Q: What is the target, and where does the binder sit?

A: It is the carrier domain of the nonribosomal peptide synthetase IvoA from Emericella nidulans. The site is mostly helical, with a short stretch of loop, and mixes nonpolar and charged side chains. All structures and binding changes here come from a computer model's assessment of predicted interfaces, not from measurement.

Q: The target sequence is: NLISDPSDSMVAIWLKVLKLEPQSLRLDQSFIRNGGDSIMAMEARHQAHEAGINIDVRELLGSRALQEIGEMATKTSAVE

The starting minibinder is: PSRATRLFWALMDVLQQVFESGTVTEAQGEEIALRLAADGPMIEQLKKEDPVFAVQAVKARGYGRRALERYRNQ

Modelled complex:
């Protein structure tokens, strides 16, 4: 419960920011297609940053699928 | 990227700073006010280029207006 895969952290962030039930989240669609907007994107970046994950608000407002954004963000956030 | 897109991201940059800090400095307030004064043509151009993206600019405008109001009423 206290420690999770960074990809699981991104899914939790998506659900919280978008205010979606797990079954409603479409990882194969963009943030905007899941109902996101520019204000929610700032919140998602903030929450990800608190988890040590960098995401780009510009990607959140584009067409890239949530799955891709999360994978790219967690890939660049590795700490050894 | 078009001039309209560049202006949108310039506004988003200052709004992100305000969002994260929770405060609006004098310099930030001046920059928001300047961009809001010039945003009409920007949003109309964005509507032609990418209507979905233009909705985001309208939302950012609203956030910026409320942030400026908060600053002026402190």
């Amino acid at each position: 419960n206290l420690i999770s895969d960074p990809s699981d952290s991104m899914v939790a962030i998506w659900l919280k920011v978008l205010k979606l039930e797990p079954q409603s989240l479409r990882l194969d669609q963009s943030f905007i297609r899941n109902g996101g907007d520019s204000i929610m994107a700032m919140e998602a970046r903030h929450q990800a940053h608190e988890a040590g994950i960098n995401i780009d608000v510009r990607e959140l407002l584009g067409s890239r699928a949530l799955q891709e954004i999360g994978e790219m963000a967690t890939k660049t956030s590795a700490v050894e | 990227p078009s001039r309209a897109t560049r202006l949108f991201w310039a506004l988003m940059d200052v709004l992100q700073q305000v969002f994260e800090s929770g405060t609006v400095t004098e310099a930030q307030g001046e920059e928001i006010a300047l961009r809001l004064a010039a945003d009409g043509p920007m949003i109309e151009q964005l509507k032609k280029e990418d209507p979905v993206f233009a909705v985001q600019a309208v939302k950012a405008r609203g956030y910026g207006r409320r942030a400026l109001e908060r600053y002026r009423n402190q």

What happens in the binder mutant F19L/Q56F?

A: It is predicted to impair binding severely. Originally, F19 lies against target M42, E43 and H46, while Q56 touches target I32, D37 and L61 and hydrogen-bonds with S38. The mutant cannot be placed reliably. Losing glutamine's polar side chain may matter, but neither swap is isolated.

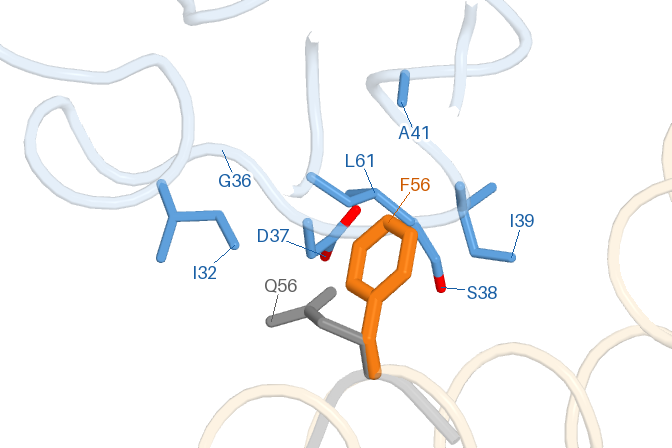
Q56F overlaid on the earlier pose near target I32, D37, S38 and L61, with the old side chain gray, the new one orange and target residues blue. In every panel, a dashed line is a polar contact in that particular model; the text counts only contacts that most of the models share.

Q: What about Y63M?

A: This too is predicted to impair binding greatly. The Y63 ring covers target I39 and M42, and methionine leaves the binder's position uncertain. A flexible chain may be a poor substitute for a broad, flat surface.

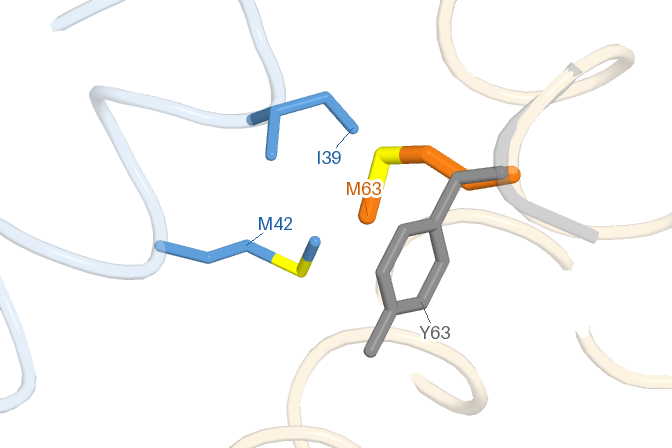
Y63M overlaid on the earlier pose, beside target I39 and M42.

Q: And F19H?

A: F19H is predicted to improve binding greatly, making it the best design so far. Histidine keeps the contact with target M42, gives up H46 and hydrogen-bonds to E43. Elsewhere, binder L15 now meets M42, and binder E20 loses its salt bridge to target R45. A small polar ring seems to suit this boundary between nonpolar and acidic surface.

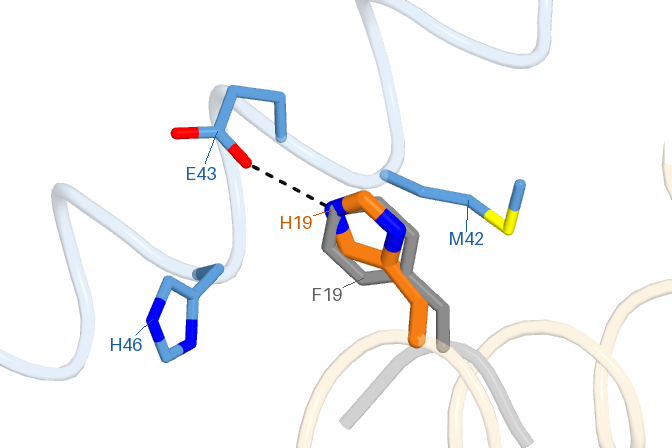
F19H beside target M42, E43 and H46.

Q: With H19 carried forward, what does H19I do?

A: It is predicted to impair binding sharply, and no dependable bound arrangement emerges. Isoleucine's side chain cannot hydrogen-bond to target E43, and its branched shape may fit M42 less well than a ring.

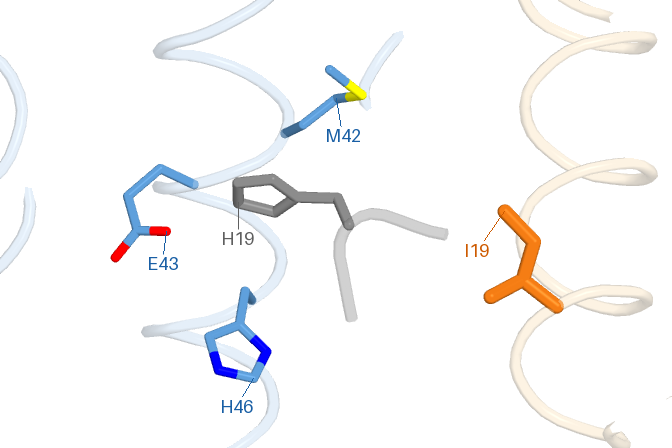
H19I overlaid on the earlier pose, near target M42, E43 and H46.

Q: How does W9Y/H19Y fare?

A: The pair is predicted to impair binding heavily. W9 spans target V57, R58 and L61, whereas Y9 reaches only R58. Y19 still touches target M42 and hydrogen-bonds to E43, so that bond alone is not enough. Binder L15 loses M42, and gains elsewhere, including a restored salt bridge from binder E20 to target R45, do not compensate.

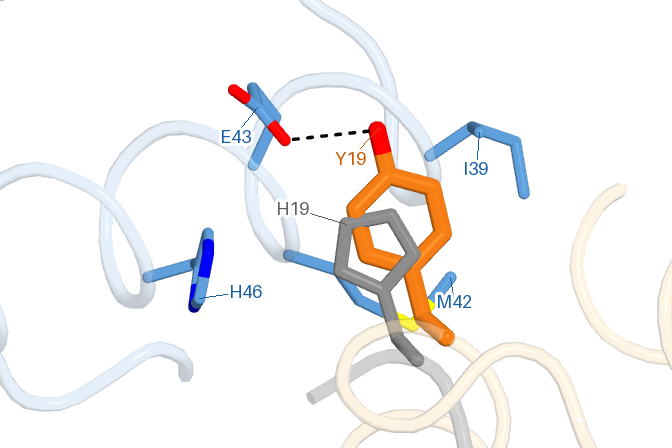
H19Y beside target I39, M42, E43 and H46.

Q: What does F8E do?

A: The swap is predicted to impair binding severely. F8 rests against target L61, and with glutamate the model finds no convincing placement. Putting a charge against leucine probably costs both hydration and nonpolar contact.

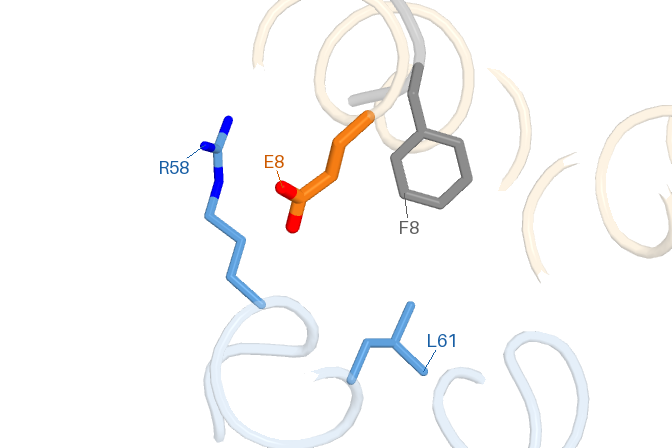
F8E overlaid on the earlier pose, near target R58 and L61.

Q: And W9Y by itself?

A: Even alone, it is predicted to impair binding greatly. Tyrosine again keeps target R58 but loses V57 and L61, suggesting that its smaller, hydroxyl-tipped ring suits this patch poorly. That could account for the W9Y/H19Y result, leaving the effect of Y19 unresolved.

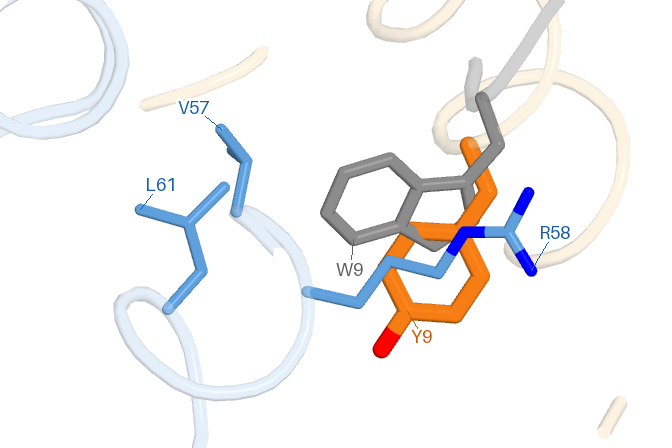
W9Y beside target V57, R58 and L61.

Q: What about Q56M?

A: Methionine here is predicted to impair binding drastically, with no trustworthy bound structure. It resembles glutamine in size but lacks the amide that hydrogen-bonds to the backbone of target S38. This position therefore seems to need polarity as well as fit, consistent with the mutant containing Q56F.

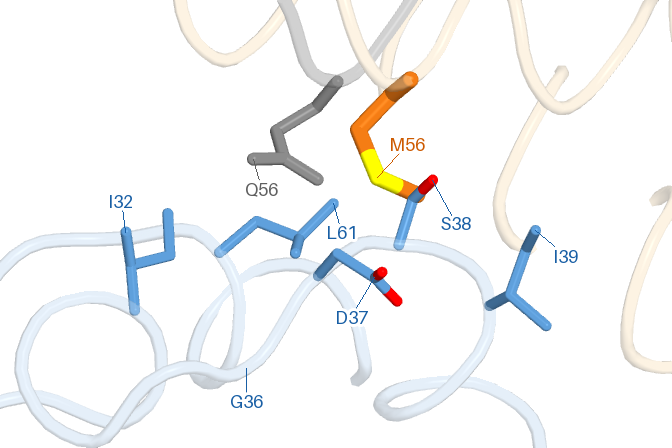
Q56M overlaid on the earlier pose, near target I32, D37, S38 and L61.

Q: How does W9Y/E20Q compare?

A: It is predicted to impair binding greatly. Beforehand, W9 covers its patch around target V57 and E20 touches target H46; afterwards the contacts are too uncertain to read. Since W9Y is damaging alone, this says little about E20Q.

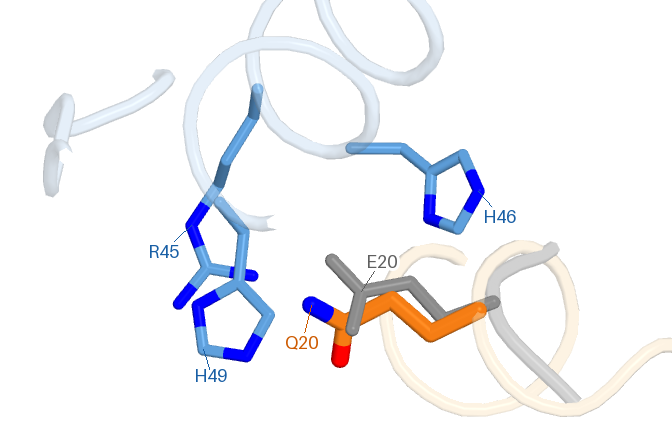
E20Q near target R45, H46 and H49.

Q: What happens with F53L?

A: F53L is predicted to improve binding and joins H19 in the best design so far. Phenylalanine leans on target L61, while leucine only grazes it. The contacts do not explain the gain.

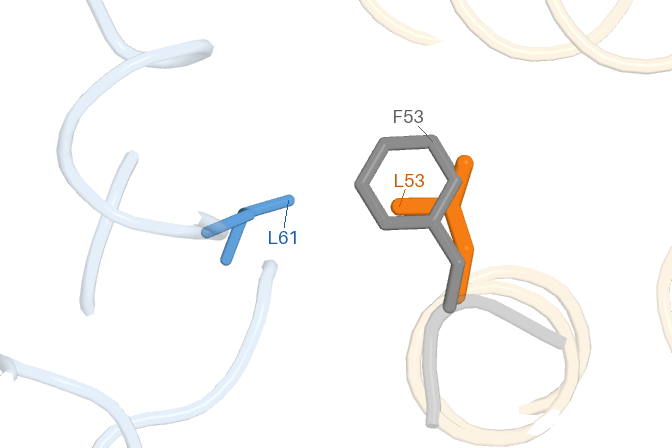
F53L beside target L61.

Q: And W9F/V55E on that background?

A: Predicted binding is essentially unchanged, so neither swap is kept. F9 retains target R58 and L61 but loses V57, and binder D13 gains a salt bridge to R58. Binder position 55 has no lasting target contact either way. Phenylalanine may suit the nonpolar patch better than tyrosine, though it is not tested alone.

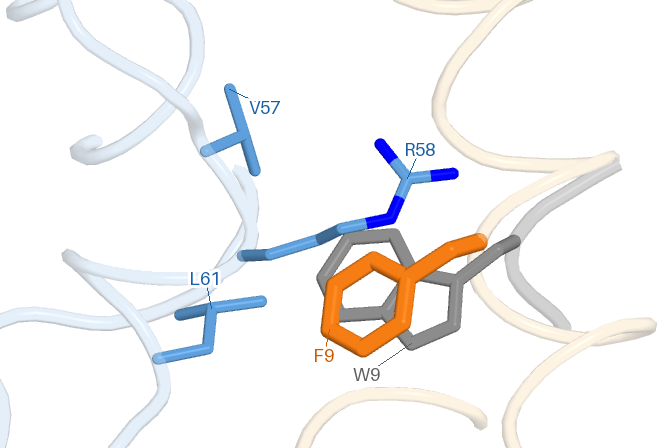
W9F beside target V57, R58 and L61.

Q: What does Y63F do?

A: Removing the hydroxyl is predicted to impair binding. The ring still meets target I39 and M42, and binder L53 now settles against target L61. The hydroxyl seems useful, but the contacts do not show why.

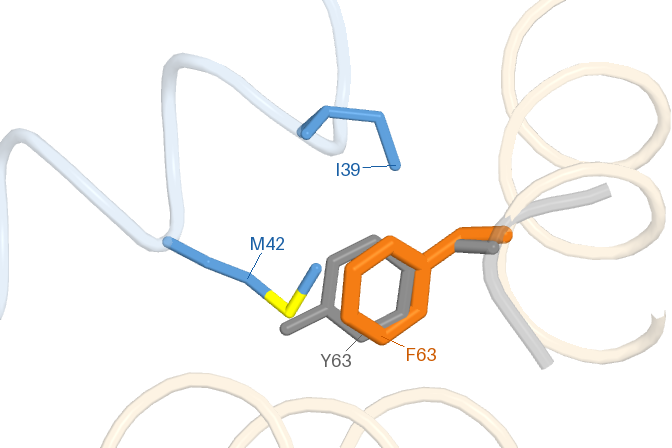
Y63F beside target I39 and M42.

Q: What about L15V?

A: It is predicted to impair binding strongly. Both side chains touch target M42, so no lost partner explains it. Valine is shorter and less favorable in helices, which might loosen the fit or destabilize the binder's first helix.

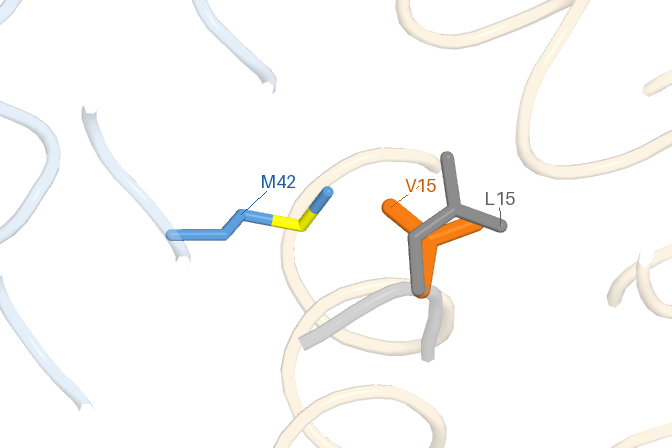
L15V beside target M42.

Q: And M12Y?

A: This mutant is predicted to impair binding greatly. M12 nestles against target S38 and M42. Tyrosine keeps both, reaches V57 and adds hydrogen bonding to the target backbone. Those gains do not explain the outcome; perhaps the rigid ring crowds a spot that flexible methionine fits.

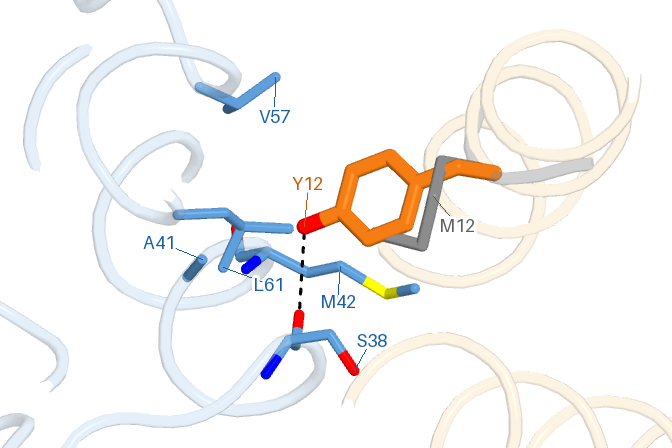
M12Y among target S38, A41, M42, V57 and L61.

Q: How does E20D/D39A fare?

A: Together the swaps are predicted to improve binding, and both enter the best design so far. In the preceding design, E20 forms a salt bridge with target R45 and touches H46. D20 keeps both and adds a hydrogen bond to H46, perhaps because the shorter chain positions its carboxylate better. Binder position 39 makes no persistent target contact before or after, but an indirect contribution cannot be excluded.

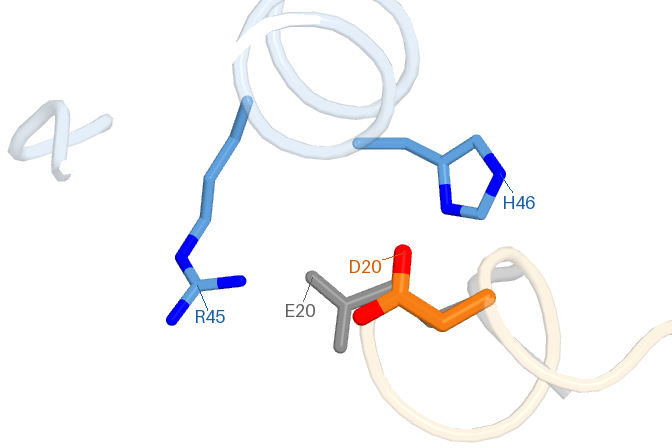
E20D beside target R45 and H46.

Q: From there, what does F8E/Q16I do?

A: It is predicted to impair binding severely, leaving no reliable docking. Q16 lies against target M42 and R45 and hydrogen-bonds to the M42 backbone, which isoleucine's side chain cannot do. However, F8E removes the ring beside target L61 and is damaging alone, so the cost of Q16I is unknown.

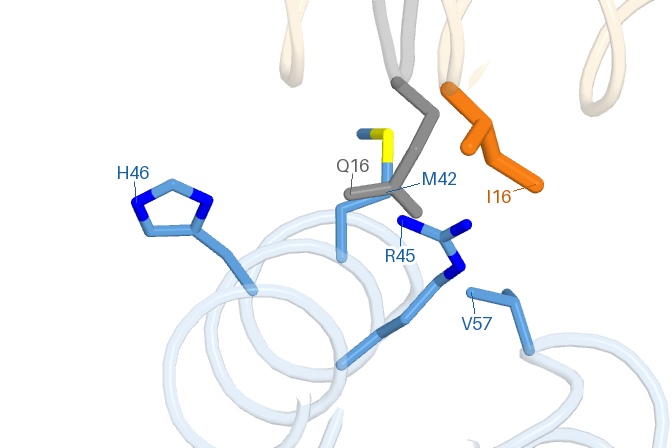
Q16I near target M42, R45, H46 and V57.

Q: What about D20P/R66M?

A: The combination is predicted to impair binding greatly. P20 loses the links to target R45 and H46, and M66 loses arginine's faint contact with target I39. Binder H19 also parts from target M42 and E43, and Q16 loses its bond to the target backbone. New contacts with target V57 and R58 do not compensate. Proline may distort the first helix, though the swaps are not separated.

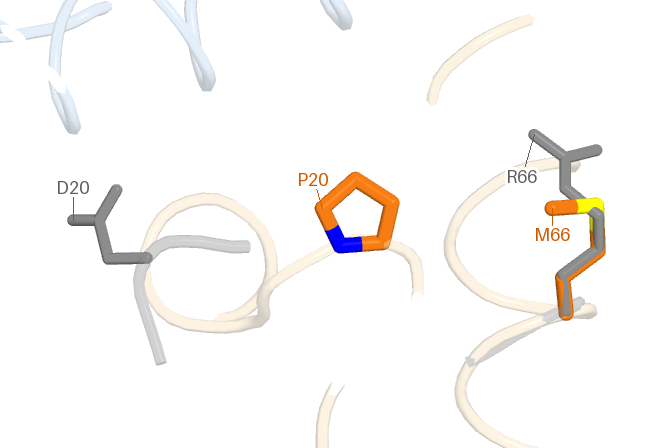
D20P/R66M, with the old binder overlaid on the new pose.

Q: Which design ranks highest overall?

A: The one carrying F19H/E20D/D39A/F53L. It is predicted to improve binding greatly over the start, and its interface is modelled with confidence. Its sequence is: PSRATRLFWALMDVLQQVHDSGTVTEAQGEEIALRLAAAGPMIEQLKKEDPVLAVQAVKARGYGRRALERYRNQ

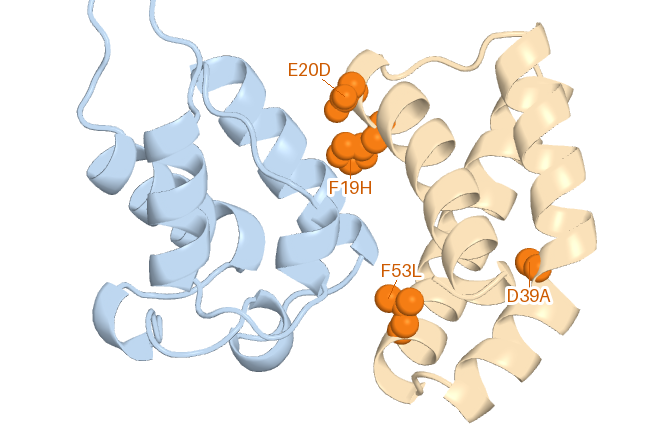
The final complex, with the target pale blue, the binder pale orange and side chains that differ from the start as orange spheres.

Q: What does this target want from a binder?

A: The predictions favor a nonpolar center supplied by the binder's first and third helices. Aromatic F8 and W9 cover the area around target L61, M12 and L15 fit against target M42, and Y63, preferably with its hydroxyl, covers target I39 and M42. At binder position 53, leucine is favored over phenylalanine.

Around that center, they favor well-placed polar groups: histidine at binder position 19 for target E43, a short acid at 20 for target R45 and H46 (seen only alongside D39A), and glutamine at 56 for target S38. Binder Q16 bonds to the target backbone and K59 pairs with target D37, although neither is tested alone.

They disfavor an acid at binder position 8, tyrosine at 9 or 12, valine at 15, isoleucine at 19, methionine at 56 or 63, and probably proline at 20. Extra contacts alone do not ensure better predicted binding.